# Fitting a nanobody to a patch of grease and acid

How do you bind a surface that is both oily and charged? On our target, a bacterial nucleotide-binding protein, the site mixes leucines and aromatic rings with glutamates, mostly on helices. Covering hydrophobic side chains generally pays, but taking water away from a carboxylate is costly unless a polar partner replaces it.

The target: MNDDGEFVVFISHGKSHLWKDVARYIENELEFRTVILAEAINRGKTVIEKLEEETEDCDFAVILMTADDETRARQNVVHEIGFCQGKLGRENVLVLLQTGVEKFTNISGIVYEEFTGDNIKSTFHRISKELEDAYEEFSEE

The starting nanobody: QLQLVESGGGLVQAGGSMRLSCAASRNIGHYSMGWHRQAPGKQRELVAKIRRTNPDYADSVKGRFTISRDNTKNTVYLQMNSLKVEDTAVYYCAASFAPGGRIYWGQGTQVTVSS

Computed backbone of the complex, before any changes:
Amino acid sequence: MNDDGEFVVFISHGKSHLWKDVARYIENELEFRTVILAEAINRGKTVIEKLEEETEDCDFAVILMTADDETRARQNVVHEIGFCQGKLGRENVLVLLQTGVEKFTNISGIVYEEFTGDNIKSTFHRISKELEDAYEEFSEE
Amino acid sequence: QLQLVESGGGLVQAGGSMRLSCAASRNIGHYSMGWHRQAPGKQRELVAKIRRTNPDYADSVKGRFTISRDNTKNTVYLQMNSLKVEDTAVYYCAASFAPGGRIYWGQGTQVTVSS
Repeated sequence: MNDDGEFVVFISHGKSHLWKDVARYIENELEFRTVILAEAINRGKTVIEKLEEETEDCDFAVILMTADDETRARQNVVHEIGFCQGKLGRENVLVLLQTGVEKFTNISGIVYEEFTGDNIKSTFHRISKELEDAYEEFSEE
Repeated sequence: QLQLVESGGGLVQAGGSMRLSCAASRNIGHYSMGWHRQAPGKQRELVAKIRRTNPDYADSVKGRFTISRDNTKNTVYLQMNSLKVEDTAVYYCAASFAPGGRIYWGQGTQVTVSS
């Protein structure tokens, strides 16, 4: 929990620009702050140290898996999911899965919301529902 | 789940004032809060809503009604001035987390404006 008690949403994405629609929805319509994983900035830190730093003040994670994500290995994505589940709780991680991208079917407990093509806006109803539930728990603490 | 309880309704003479309160069971800081009303035989209509600090009003009440919120008390208010007989209705508090999403409703409070 950050010092000002503000609920913050972490967004992890690959090459696709679809994350901008998600961030805009969360910030403008739901009025929560977002933190975006900046792949190019590590300042000599390991991958795990960077992930720890970027999620330090976050309460929920939205992880985008898109078909054009050439630069992010599936092993890195599953590591991010697992890290966020451990840090934030499994109920506080949502994976937005573009149709055609393979799920991690051997790993239970991952919550997916699928979308077709570039229609990521079809996921917004799920994002709002998950964030409402998470915010309710956050505000009770 | 979020529960809403209205209070403050009653009988008032035309030209008078009344303040309605809506107590929420949980933090409402990220909800759009509003008041709706339903007169006998009519459809429920939006009266006022507030998103954070930005109020919006139905044309029929502009200048007479003021919506406000106190997030530290999880309470929303509707100050009604210069009341008219046409304002007679059951007033409902409403909350919505996201546009197009679920709307939470209170049970309503009766406001009766007599001439």

Every structure and binding outcome here is a computed prediction, with no assay behind it. Numbering runs sequentially along each chain, not by an antibody scheme.

In the starting model, the binder's CDR1 (R26, N27, H30, Y31), CDR2 (R51, R52) and CDR3 (F97, Y104) all reach the target. Each variant is built on the best design so far, called the baseline, and compared with it.

## 1. F97->M + G100->Y

Predicted affinity goes down with F97->M + G100->Y. In the baseline, binder F97 nestles against target L30, F32, L131 and E132, while binder G100 has no stable contact. The variant cannot be placed reliably, so the two effects are hard to separate. Neither mutation is kept.

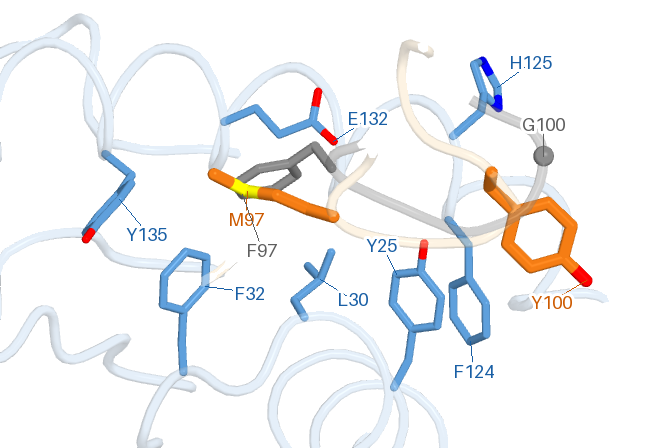
F97->M + G100->Y near target Y25, L30, F32 and F124, with old side chains gray, new ones orange and target residues blue. In every panel, a dashed line is a polar contact in that particular model; only those that persist from model to model count as bonds in the text.

## 2. F97->M + P99->A

The F97->M + P99->A variant is predicted to bind less strongly, and its pose is uncertain. Binder P99 only grazes target E29, but proline also restricts the backbone. Alanine may loosen CDR3 just as flexible methionine replaces its flat ring.

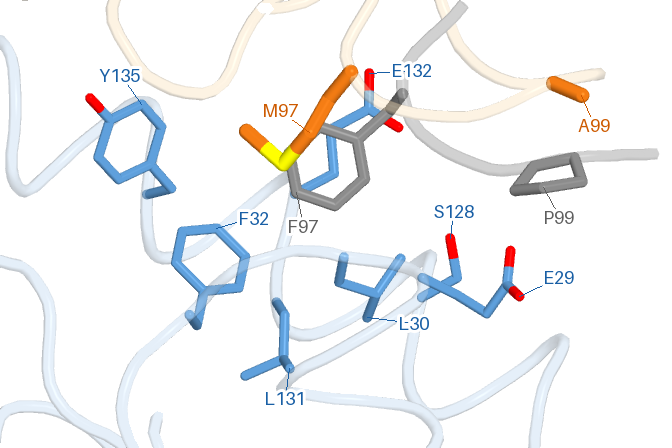
F97->M + P99->A beside target E29, L30, F32 and L131.

## 3. F97->M + A98->G

F97->M + A98->G yields a binder expected to grip less firmly than the baseline. Binder A98 only brushes target Y25, L30 and S128, so it has little packing to lose. With no dependable pose, the recurring methionine is a suspect rather than a proven cause.

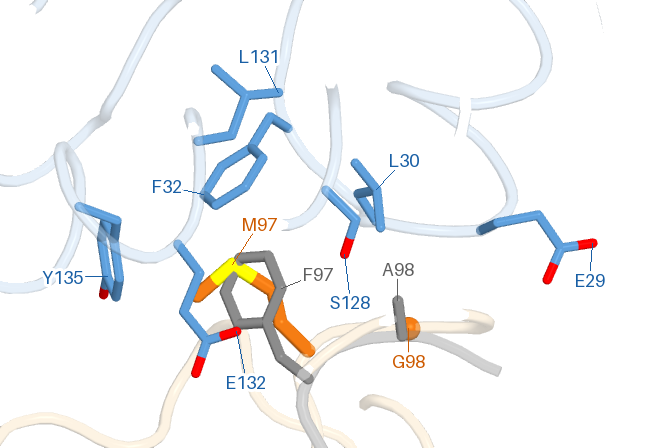
F97->M + A98->G near target L30, F32 and S128.

## 4. R52->A + F97->M

If R52->A + F97->M goes ahead, the baseline remains the better predicted binder. Binder R52 starts with a salt bridge to target E31 and a hydrogen bond to its backbone. Alanine's side chain can make neither, but the pose is unresolved and F97->M alone could account for the loss.

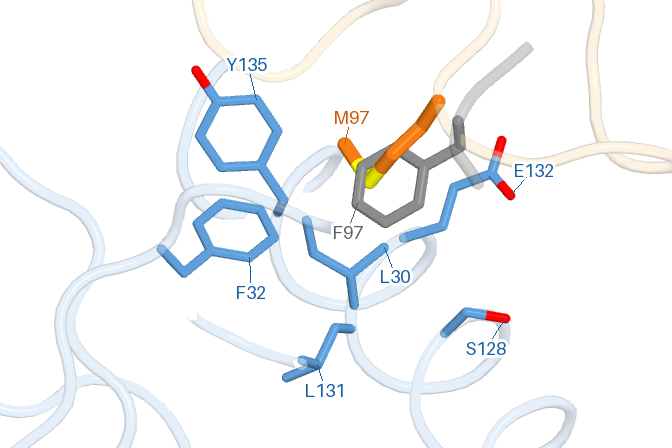
F97->M among target L30, F32, L131 and E132.

## 5. H30->N + F97->L

For H30->N + F97->L, the model expects binding to fall sharply and finds no convincing pose. Binder H30 normally lies against target E31, F32 and Y135. Both mutations remove a ring beside target F32, and leucine's greasiness may not make up for its different shape.

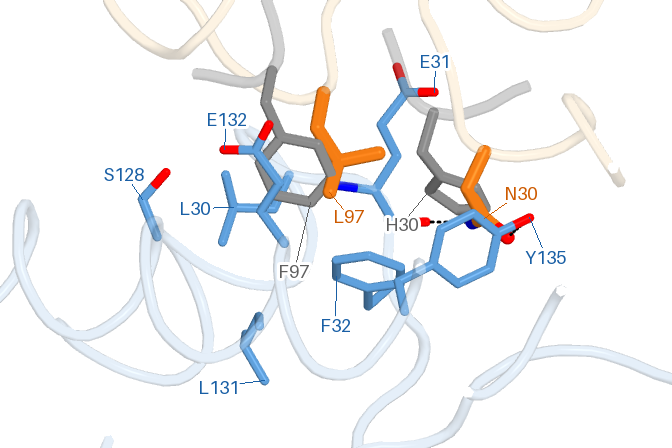
H30->N + F97->L around target L30, E31, F32 and Y135.

## 6. R52->I + F97->Y

The predicted consequence of R52->I + F97->Y for complex formation is a large loss. Isoleucine cannot form a salt bridge with target E31. Tyrosine keeps the ring at binder position 97, but its hydroxyl might crowd the oily surroundings. Without a trustworthy pose, that remains a guess.

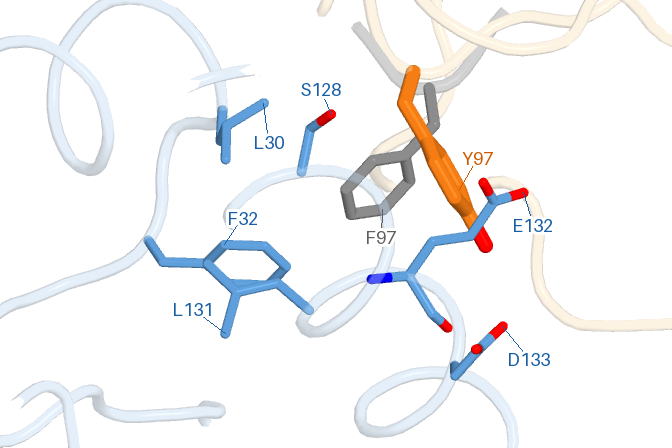
F97->Y laid onto the baseline pose, near target L30, F32, L131 and E132.

## 7. H30->V + P55->T

Predicted affinity stays about flat with H30->V + P55->T. Binder V30 loses touch with target E31 but still rests on F32 and Y135, suggesting that a compact hydrophobic group can do much of histidine's job. Binder position 55 has no lasting contact either way. The baseline stays unchanged.

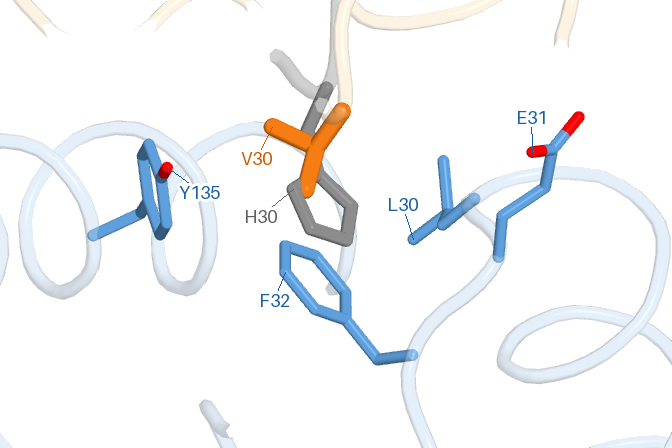
H30->V beside target E31, F32 and Y135.

## 8. R51->H + Y104->F

The R51->H + Y104->F variant probably binds less strongly, according to the model. Binder R51 pairs with target E31 and hydrogen-bonds to the E29 backbone, while binder Y104 hydrogen-bonds to target E132. Histidine is shorter and mostly neutral, and phenylalanine lacks a hydroxyl. Both could leave acids without partners, though the new geometry is unclear.

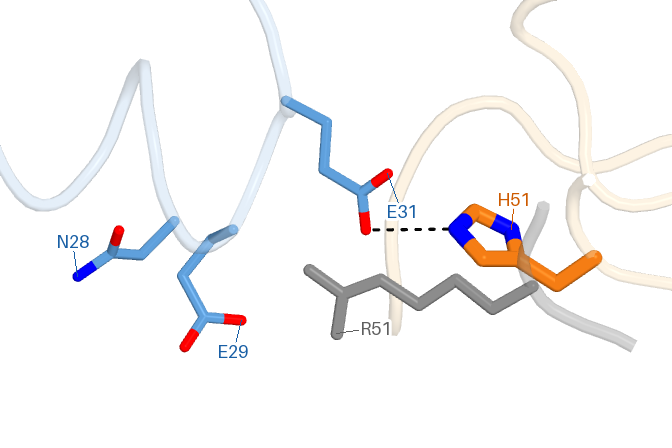
R51->H near target N28, E29 and E31.

## 9. H30->Y + R52->E

H30->Y + R52->E gives a binder with a weaker predicted grip and no settled pose. Glutamate at binder position 52 would face a like charge in target E31. Tyrosine may also be too bulky for histidine's place beside target F32 and Y135.

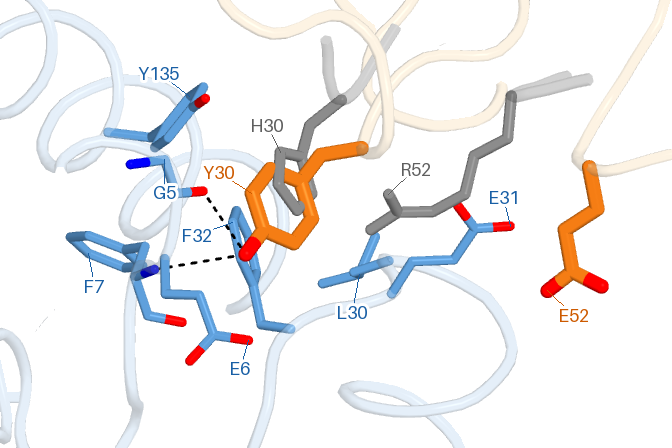
H30->Y + R52->E around target E31, F32 and Y135.

## 10. R26->Q + R51->E

Make R26->Q + R51->E, and the baseline is still expected to bind better. Binder R26 forms salt bridges with target E136 and E140, as binder R51 does with target E31. Neutralizing one arginine and reversing the other's charge plausibly weakens the attraction, although no reliable pose confirms this.

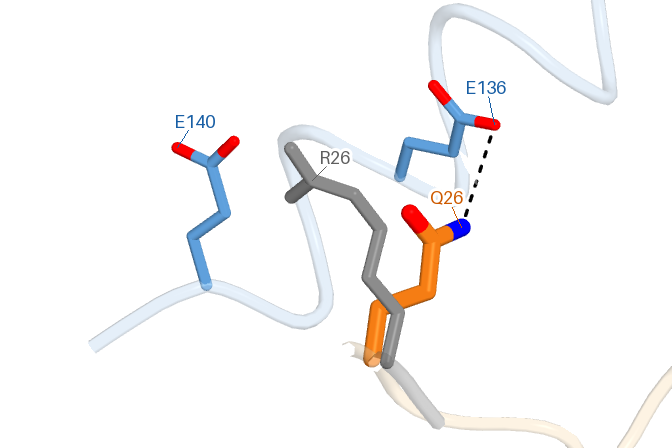
R26->Q beside target E136 and E140.

## 11. A98->G + G100->Y

For A98->G + G100->Y, the model expects binding to rise sharply. Where glycine had no stable contact, binder Y100 now lies against target Y25, F124 and H125, and its backbone hydrogen-bonds to Y25. Binder G98, like the alanine before it, only skims the surface.

The neighbors adjust too. Binder F97 gains a backbone hydrogen bond to target S128, and binder P99 settles onto target Y25. Binder R51 moves its salt bridge from target E31 to E29 and gives up its hydrogen bond to the E29 backbone, while binder N27 leaves target S139.

Covering the aromatic patch likely drives the gain, perhaps with glycine helping the loop fit, but neither mutation is tested alone. Variant 1 also carried Y100, so its benefit seems to depend on keeping F97, adding G98, or both. This is the new baseline.

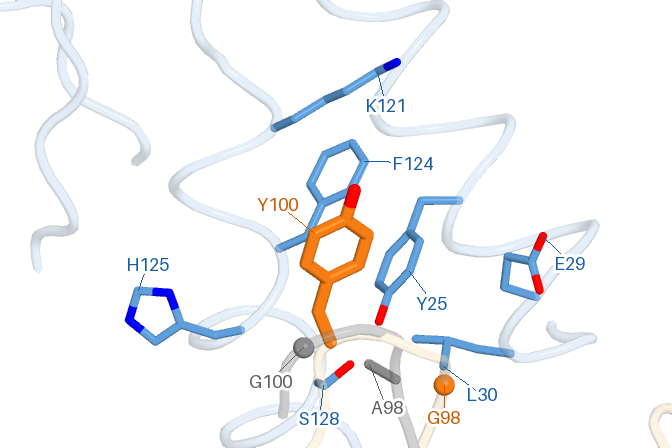
A98->G + G100->Y near target Y25, F124, H125 and S128, with the earlier binder laid onto the variant's pose.

## 12. F97->R + Y100->F

F97->R + Y100->F brings a large predicted loss in complex formation. Arginine would push a charge among target L30, F32 and L131, which seems more disruptive than trimming the hydroxyl from binder Y100. No credible pose is available to check that reading, and both mutations are dropped.

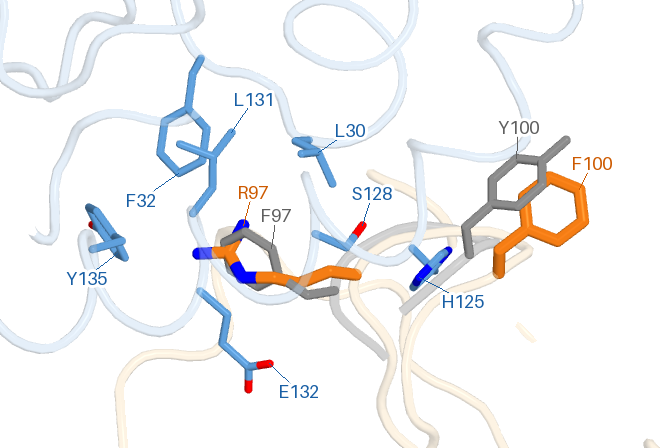
F97->R + Y100->F laid onto the baseline pose, near target L30, F32, H125 and L131.

## 13. Y100->L + Y104->S

Computed affinity drops with Y100->L + Y104->S. Binder L100 still meets target Y25 and F124 but misses H125, and binder S104 loses both the hydrogen bond and the packing with target E132. New contacts from binder R51 to target E29 and binder F97 to target Y135 apparently cannot offset the shorter reach of these side chains.

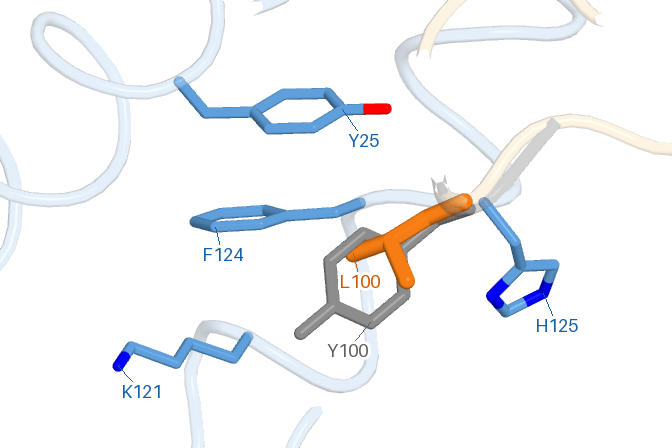
Y100->L beside target Y25, K121, F124 and H125.

## 14. H30->N + P99->A

The H30->N + P99->A variant is expected to bind less strongly. Binder N30 keeps the baseline's hydrogen bond to the target L30 backbone and adds one to Y135, but no longer rests on E31. Binder A99 trades packing against target Y25 and E29 for a backbone hydrogen bond to E29, and binder R51 loses its salt bridge. The new hydrogen bonds seem not to repay those losses.

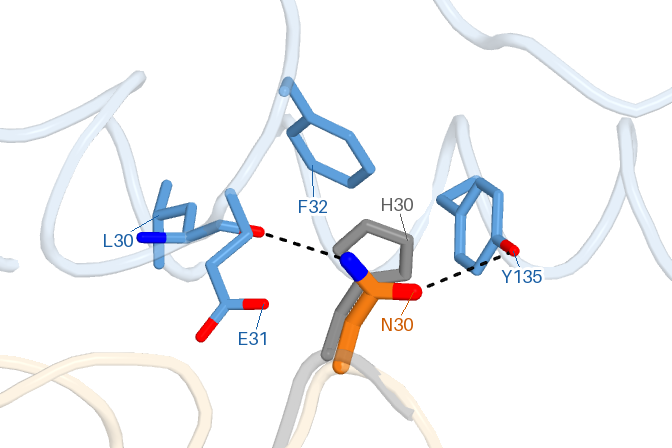
H30->N among target L30, E31, F32 and Y135.

## 15. R52->A + P55->A

R52->A + P55->A yields a binder predicted to grip more firmly than the baseline. The contacts do not explain why: binder A52 gives up the salt bridge to target E31 and hardly reaches it, while binder position 55 still has no stable contact. The result does suggest that F97->M was the trouble in variant 4. Both alanines are kept.

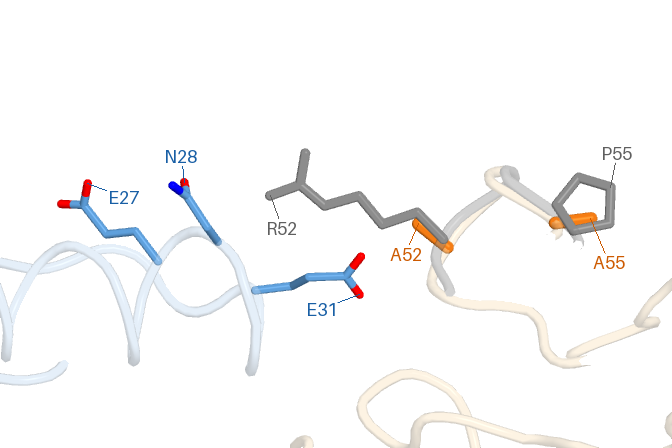
R52->A + P55->A with target E27, N28 and E31.

## What this target wants

The best design carries R52->A + P55->A + A98->G + G100->Y. It is predicted to bind far better than the start, with a confidently modelled interface.

Its sequence: QLQLVESGGGLVQAGGSMRLSCAASRNIGHYSMGWHRQAPGKQRELVAKIRATNADYADSVKGRFTISRDNTKNTVYLQMNSLKVEDTAVYYCAASFGPYGRIYWGQGTQVTVSS

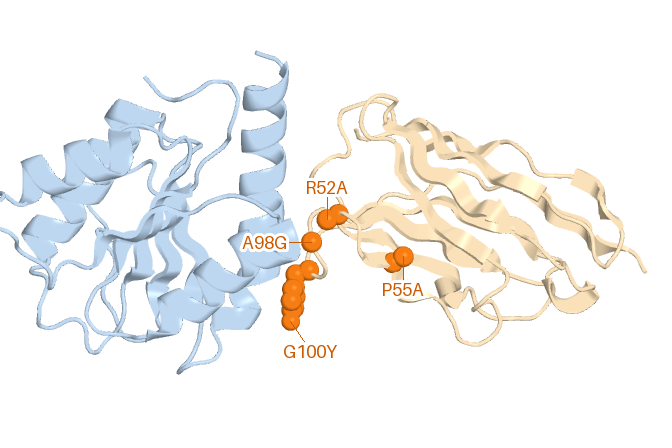
The whole final complex, with the target pale blue, the binder pale orange and side chains that differ from the start as orange spheres.

The predictions favor an aromatic CDR3. Binder F97 sits against target L30, F32 and L131, while binder Y100, preceded by G98 and P99, covers target Y25, F124 and H125. Binder position 30 needs to pack against target F32 and Y135, which histidine does and valine appears to match in the starting design.

Around that core, they favor partners for the acids: binder R26 for target E132 and E136, binder R51 for target E29, and hydrogen-bonding tyrosines at binder positions 31 and 104 for target E132. Not every salt bridge is needed, since binder position 52 does well as alanine alongside A55.

They argue against replacing binder F97, shrinking the CDR3 tyrosines together, or pointing new glutamates at this acidic surface. Each warning comes from paired mutations, and the first has the most support: every variant without F97 is predicted to bind worse.